Biochemist: Which surface of the target does the binder cover?

Structural biologist: A largely helical face of a DUF982 domain-containing protein from Mesorhizobium, along with nearby loops. The structures are computed, and each effect comes from comparing predicted interfaces rather than from measurement.

Biochemist: The target sequence is: MGAFSPLQIRLLDDKSISVSSICEAEQALLGQWPNKRAAVHRDACRLIAAAKDGTCNPAIAFAAFKAAAIEQRLLQPTSKSSALRMLNNVTKDLEA

The starting 90-residue minibinder is: SLIISKIKIPFVFSLKDLDGNKGLMASYDVTAKDKNGKEIKFDADVIIYDSDDMELIADSEEHAKAVAKYFIKHGMSKDKLKSIMKSKLN

Here is the predicted structure of the unmutated complex.
Amino acid sequence: MGAFSPLQIRLLDDKSISVSSICEAEQALLGQWPNKRAAVHRDACRLIAAAKDGTCNPAIAFAAFKAAAIEQRLLQPTSKSSALRMLNNVTKDLEA
Amino acid sequence: SLIISKIKIPFVFSLKDLDGNKGLMASYDVTAKDKNGKEIKFDADVIIYDSDDMELIADSEEHAKAVAKYFIKHGMSKDKLKSIMKSKLN
């Protein structure tokens, strides 16, 4: 039922939550963030509210939420070491 | 293995983490086909920091690998990705 690929978010109270919708993003923004006064957190809140009102594209609002989570280091990595190595061609060193 | 058939133009954010590291994040809408030919859609994010560190984020390693292979196949270097991201900030 989520409209977006799920994000695994770990809040300061060590709660891990899966966020895949505008409603779930809104609830996550109310949780224990390192800095709720940061511009990115405030922008995410504003855009998420606008998406609920139908005045902002939900995809843009969700991406803003992702940016805020990444900026405050709440986004749990899902698949980064192997894919990143492919992009940087690091895997070629393993065949020597 | 997934083969990407379409990537939509990214939506781009500037970001600054808690340590003050600045960068750009591009969020892509991806359409791919799985091993059975079934179409699937997912989101993927690329972050390139001013330090040249890069992150590739997706909901699974399989999806991240598919995006990485697509970028490599199309010659998408870090510098080219940065240029695209800067042009899309507006």
């Amino acid at each position: 039922m989520g409209a977006f690929s799920p994000l695994q978010i770990r809040l300061l109270d060590d709660k891990s939550i899966s966020v895949s919708s505008i409603c779930e993003a809104e609830q996550a923004l109310l949780g224990q963030w390192p800095n709720k006064r940061a511009a990115v957190h405030r922008d995410a809140c504003r855009l998420i509210a606008a998406a609920k009102d139908g005045t902002c594209n939900p995809a843009i609002a969700f991406a803003a939420f992702k940016a805020a989570a990444i900026e405050q280091r709440l986004l749990q990595p899902t698949s980064k070491s192997s894919a990143l190595r492919m992009l940087n061609n690091v895997t070629k060193d393993l065949e020597a | 293995s997934l083969i990407i058939s379409k990537i939509k133009i990214p939506f781009v954010f500037s970001l600054k983490d808690l340590d003050g590291n600045k960068g750009l994040m591009a969020s892509y809408d991806v359409t791919a086909k799985d091993k059975n030919g079934k179409e699937i859609k997912f989101d993927a994010d690329v972050i390139i920091y001013d330090s040249d560190d890069m992150e590739l984020i997706a909901d699974s390693e399989e999806h991240a690998k598919a995006v990485a292979k697509y970028f490599i196949k199309h010659g998408m270097s870090k510098d080219k990705l940065k240029s695209i991201m800067k042009s899309k900030l507006n």

Every swap is in the binder. Round one makes Lys65→Met in the first helix. What happens?

Structural biologist: Predicted binding is about the same. Neither the start nor the variant has a reliable placement on the target, so the start remains the current lead.

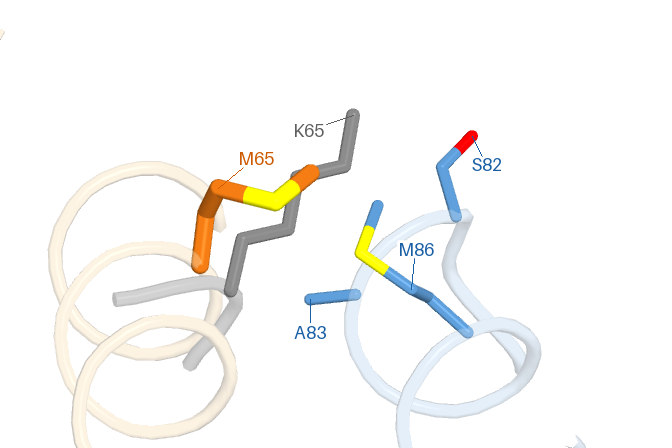
Lys65→Met near target Ser82, Ala83 and Met86, with the old side chain gray, the new one orange and target residues blue. Each close-up shows one of several predicted models, with close polar atoms joined by dashes; only those that persist from model to model count as bonds in the text.

Biochemist: What about Leu18→Lys and Ser51→Asp in loops, with Asp43→Thr in the third strand?

Structural biologist: That variant is expected to be a weaker binder. With both placements uncertain, contacts cannot say why.

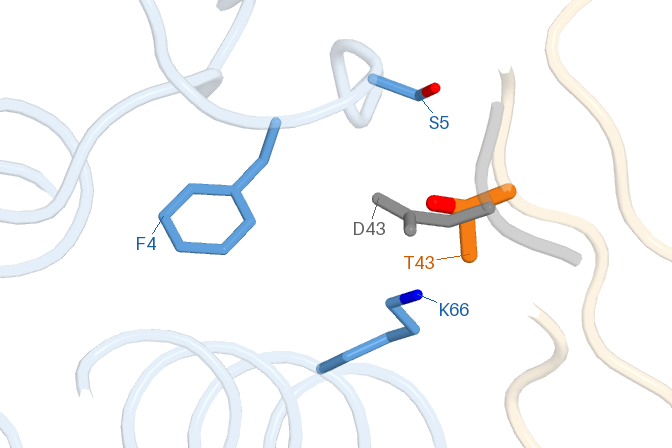
Asp43→Thr near target Phe4, Ser5 and Lys66.

Biochemist: And Pro10→Leu, Lys69→Glu and Asp79→Lys?

Structural biologist: This is predicted to bind more tightly and becomes the current lead, now with a defined pose. Leu10, in the first strand, rests against target Ala59 and Ile60. In the helices, Glu69 grazes target Met86, and Lys79 makes a backbone hydrogen bond to target Glu95. Proline lacks the amide hydrogen used in strand pairing, so replacing it may help, but the swaps cannot be separated.

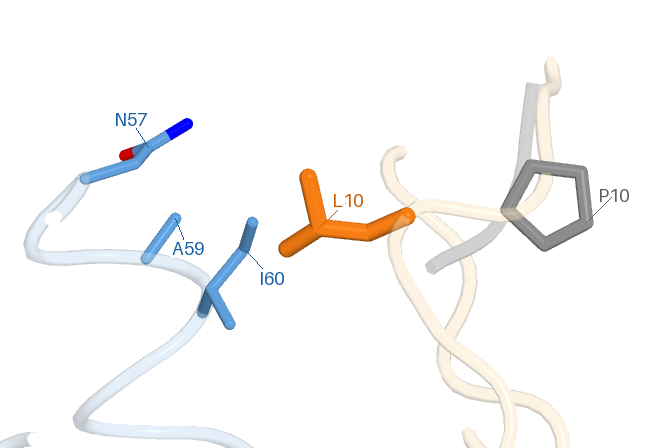
Pro10→Leu near target Asn57, Ala59 and Ile60.

Biochemist: How does Leu56→Val fare in the fourth strand?

Structural biologist: It is expected to be a much weaker binder. Leu56 only brushes target Ala83 and Leu84, yet valine leaves the pose uncertain. Perhaps leucine's length supports the binder's own core.

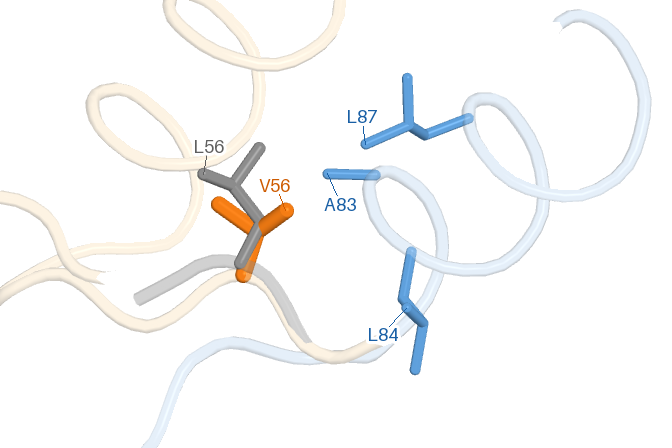
Leu56→Val near target Ala83, Leu84 and Leu87.

Biochemist: Met25→Ile, in the second strand?

Structural biologist: The prediction is weaker binding. Met25 lies against target Ala67, and with isoleucine there is no dependable placement. A flexible, unbranched chain may fit there more easily.

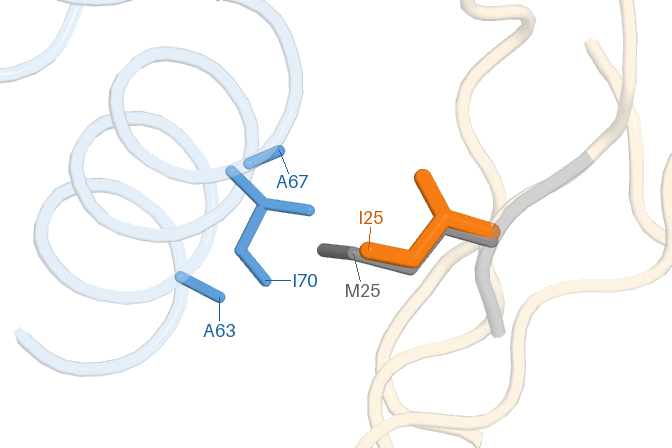
Met25→Ile near target Ala63, Ala67 and Ile70.

Biochemist: What does Leu15→Tyr do in the first strand?

Structural biologist: It is predicted to bind far more weakly. Leu15 also meets target Ala67, and tyrosine unsettles the pose, possibly because its ring is too large for that space.

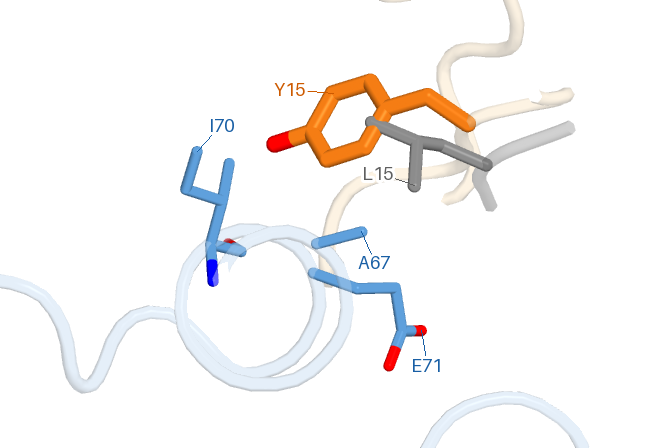
Leu15→Tyr near target Ala67, Ile70 and Glu71.

Biochemist: Round seven combines Phe13→Asp, Met25→Leu and Lys65→Ser.

Structural biologist: A much weaker binder is expected, with no clear pose. In the current lead, first-strand Phe13 covers target Ala63, Ala64 and Ala67, Met25 shares that last alanine, and Lys65 skims target Ala83 and Met86. Burying aspartate against alanines is probably costly, though any of the swaps could contribute.

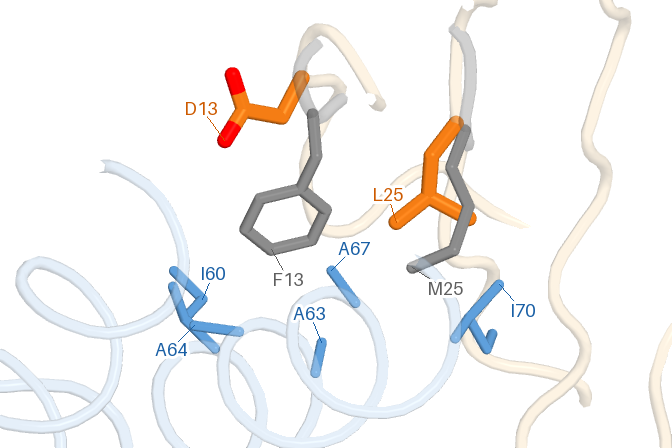
Phe13→Asp and Met25→Leu, laid onto the earlier design's pose, near target Ala63, Ala64 and Ala67.

Biochemist: And Asp43→Glu, Asp59→Leu and Glu61→Asp?

Structural biologist: Predicted binding hardly changes, so the current lead stays. Glu43 trades a slight touch on target Lys66 for hydrogen bonds to target Ser5, while Leu59, in a loop, loses aspartate's bond to that serine. In the first helix, Asp61 bonds to the backbone of target Lys80 instead of target Ser82 and Ala83. The gains and losses may cancel.

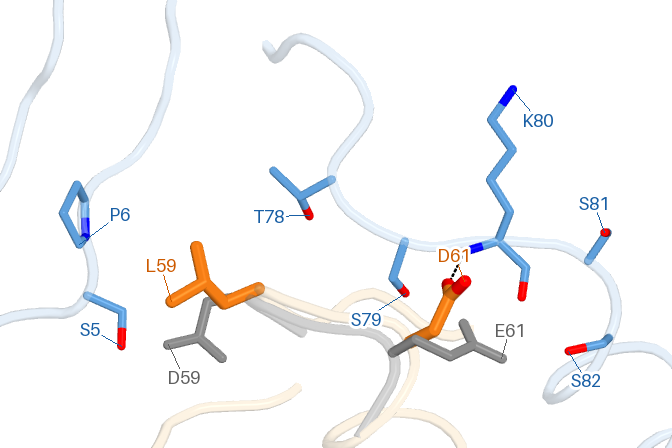
Glu61→Asp and Asp59→Leu near target Ser5, Thr78, Lys80 and Ser82.

Biochemist: What of Ser14→Asn, Met54→Phe and Lys65→Asn?

Structural biologist: These are expected to bind about as tightly as the current lead, which stands. First-strand Asn14 remains peripheral. Phe54, in the fourth strand, covers target Leu84, Leu87 and Asn88 as methionine does. Asn65 gains hydrogen bonds to target Ser81 and Ser82, but binder Glu61 loses its own nearby.

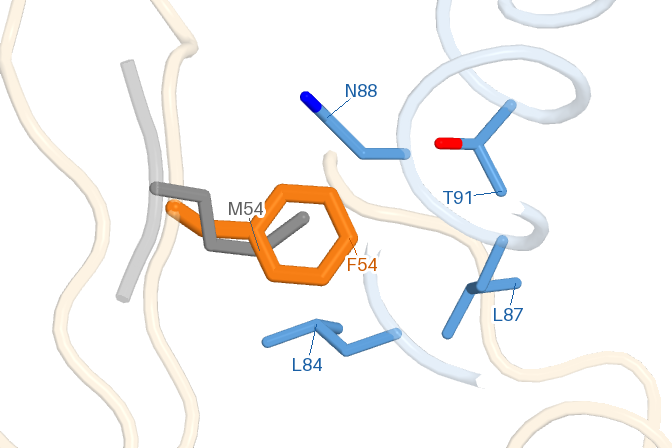
Met54→Phe near target Leu84, Leu87 and Asn88.

Biochemist: Next come Leu18→Glu, Phe71→Asn and Lys78→Leu.

Structural biologist: Binding is predicted to be far weaker, and the placement becomes unreliable. In the current lead, Leu18 touches target Pro34 and Gln72, first-helix Phe71 leans on target Leu87, and second-helix Lys78 makes a backbone bond to target Glu95. Turning two hydrophobic contacts polar is a plausible cause.

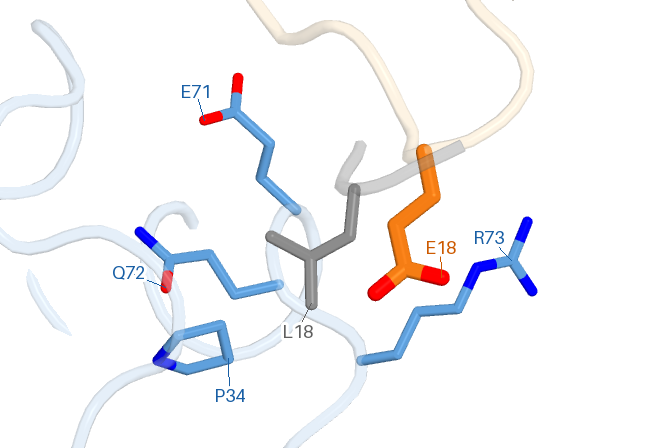
Leu18→Glu near target Pro34, Gln72 and Arg73.

Biochemist: How about Leu10→Pro, Asp45→Glu and Ile47→Lys?

Structural biologist: That is expected to be a much weaker binder, without a settled pose. Proline returns to the first strand, while the third-strand swaps alter Asp45, which forms a salt bridge with target Lys66, and Ile47, which sits against target Ile70. Lysine seems a poor partner for isoleucine, but no single swap can be blamed.

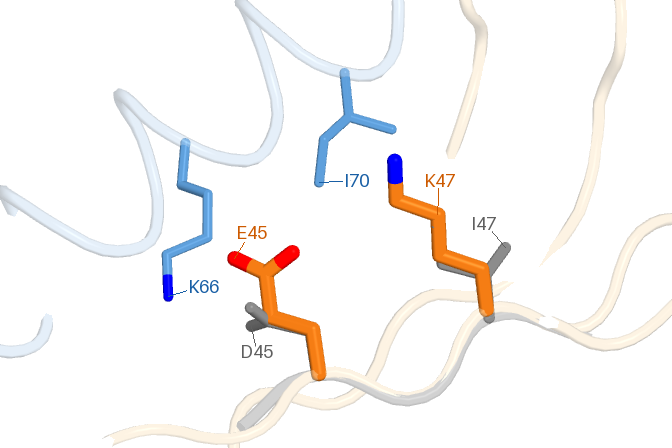
Asp45→Glu and Ile47→Lys, laid onto the earlier design's pose, near target Lys66 and Ile70.

Biochemist: Phe11→Ala, in the first strand?

Structural biologist: It is predicted to bind far more tightly and becomes the current lead. Phenylalanine presses on target Ile60, whereas alanine only just reaches it. Less contact does not itself explain the gain, but the ring may crowd the interface and keep the strand from settling.

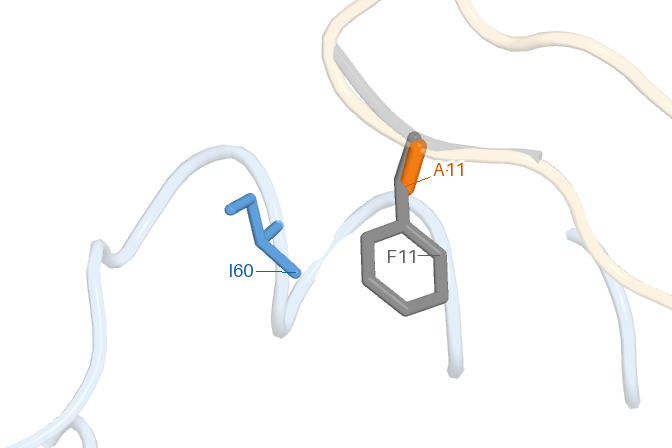
Phe11→Ala near target Ile60.

Biochemist: And Leu18→Met, Asp59→Val and Gly75→Lys, all in loops?

Structural biologist: A weaker binder is expected. Met18 retains the contacts with target Pro34 and Gln72, and position 75 stays marginal at target Leu94. Val59 cannot hydrogen-bond to target Ser5, but leucine there is tolerated in round eight, where Glu43 supplies such a bond. Losing glycine's flexibility might also matter.

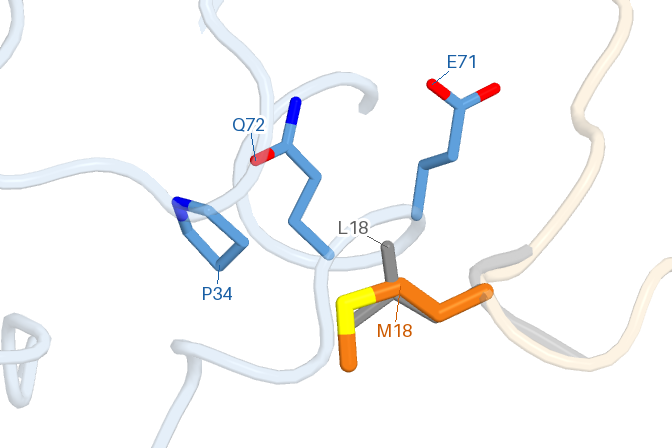
Leu18→Met near target Pro34, Glu71 and Gln72.

Biochemist: What does Lys8→Ser do in the first strand?

Structural biologist: Predicted binding is essentially unchanged, and the swap is not kept. Neither residue makes lasting contact with the target.

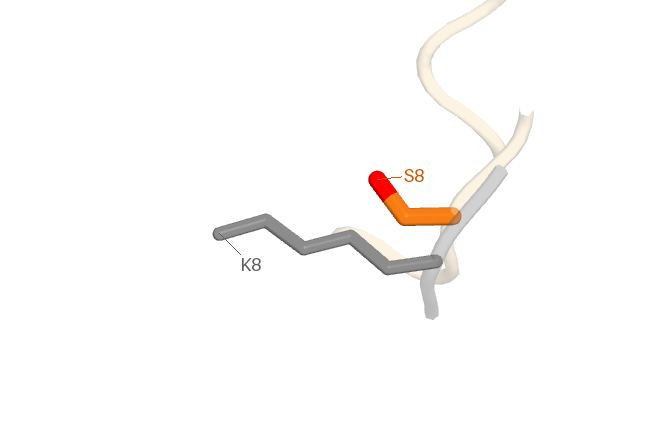
Lys8→Ser, with no target residue close enough to be drawn.

Biochemist: Ile57→Trp, in the fourth strand?

Structural biologist: This is expected to be a stronger binder and takes over as the current lead. Isoleucine meets only target Ile70, while tryptophan also reaches target Leu75, Pro77 and Lys80. The broad ring probably buries enough nonpolar surface to outweigh binder Glu61's lost hydrogen bonds to the target backbone.

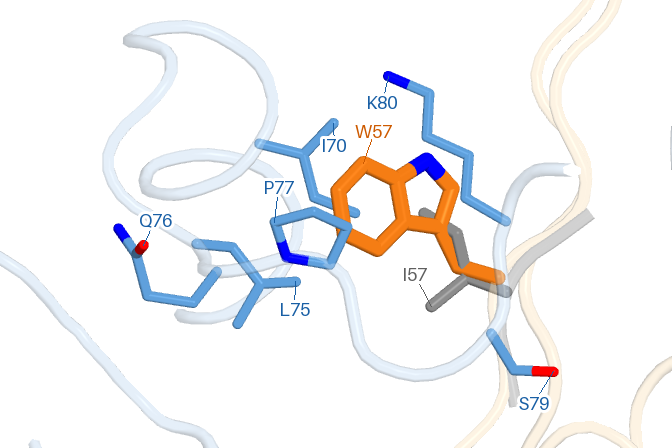
Ile57→Trp near target Ile70, Leu75, Pro77 and Lys80.

Biochemist: What about Ser14→Ile, Lys16→Tyr and Lys65→Glu?

Structural biologist: Together they are predicted to bind more tightly, giving a new current lead. Ile14 still only skims target Val40, Tyr16 keeps the backbone bond to target Glu71, and Glu65 sits closer against target Ala83. Binder Asp17 loses a salt bridge to target Arg73, and binder Leu18 leaves target Pro34 and Gln72. The contacts give no clear explanation, though isoleucine and tyrosine both suit strands.

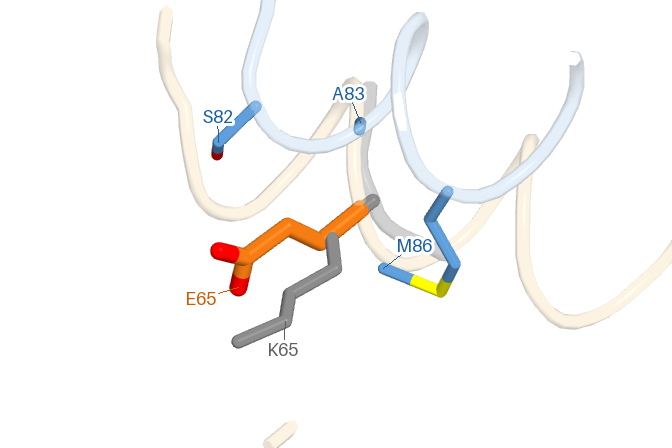
Lys65→Glu near target Ser82, Ala83 and Met86.

Biochemist: And Ala68→Ile, in the first helix?

Structural biologist: Predicted binding stays about level, so alanine remains. Isoleucine keeps the contact with target Ala83 and adds target Leu87, but binder Ile72 loses target Met86, perhaps an even trade.

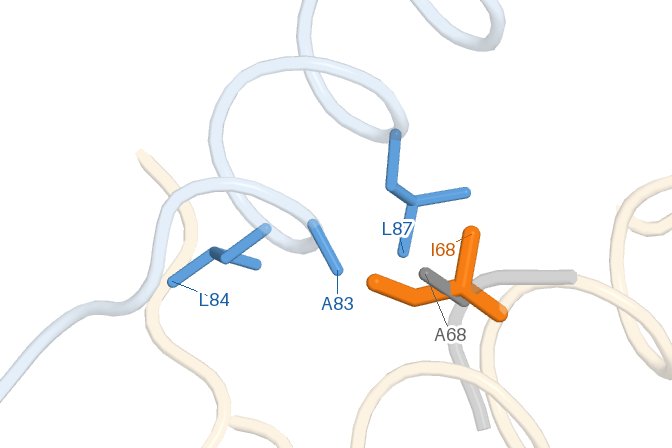
Ala68→Ile near target Ala83, Leu84 and Leu87.

Biochemist: Which design is best overall?

Structural biologist: The one from round sixteen, carrying Pro10→Leu, Phe11→Ala, Ser14→Ile, Lys16→Tyr, Ile57→Trp, Lys65→Glu, Lys69→Glu and Asp79→Lys. It is predicted to bind far more tightly than the start, with a well-defined interface.

Its sequence is: SLIISKIKILAVFILYDLDGNKGLMASYDVTAKDKNGKEIKFDADVIIYDSDDMELWADSEEHAEAVAEYFIKHGMSKKKLKSIMKSKLN

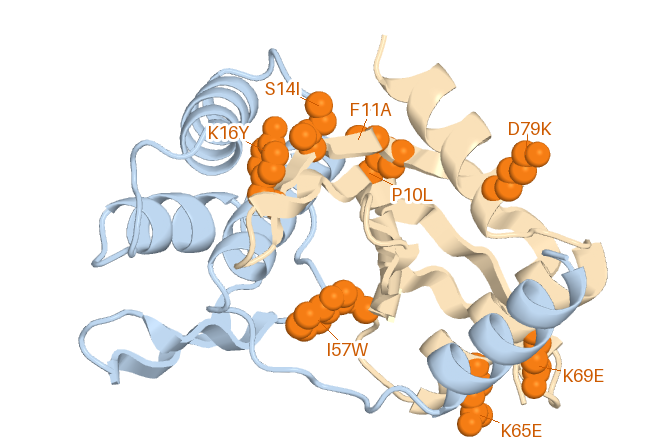
The whole final complex, with the target pale blue, the binder pale orange and side chains that differ from the start as orange spheres.

Biochemist: So what does this target want from a binder?

Structural biologist: The predictions favor hydrophobic cover in three places. Over target Ile60 and the alanines at 63, 64 and 67, they favor a small residue at binder position 11, with Phe13, Leu15 and Met25 beside it. Around target Ile70, Leu75 and Pro77, they favor binder Ile47 and the large ring of Trp57. Along the target helix from Ala83 to Val90, they favor binder Met54, Ala68, Phe71 and Ile72.

Polar contacts complete the modelled interface. Binder Asp45 and Glu55 pair with target Lys66 and Arg73, binder Asp59 and Glu61 hydrogen-bond to target Ser5 and Ser82, and binder Tyr16 and Ala58 make backbone bonds to target Glu71 and Thr78.

In the binder, the predictions argue against bulky rings at 11 or 15, isoleucine at 25 and valine at 56. Less certainly, since those swaps come in groups, they disfavor proline at 10 and polar or charged side chains at 13, 47 and 71.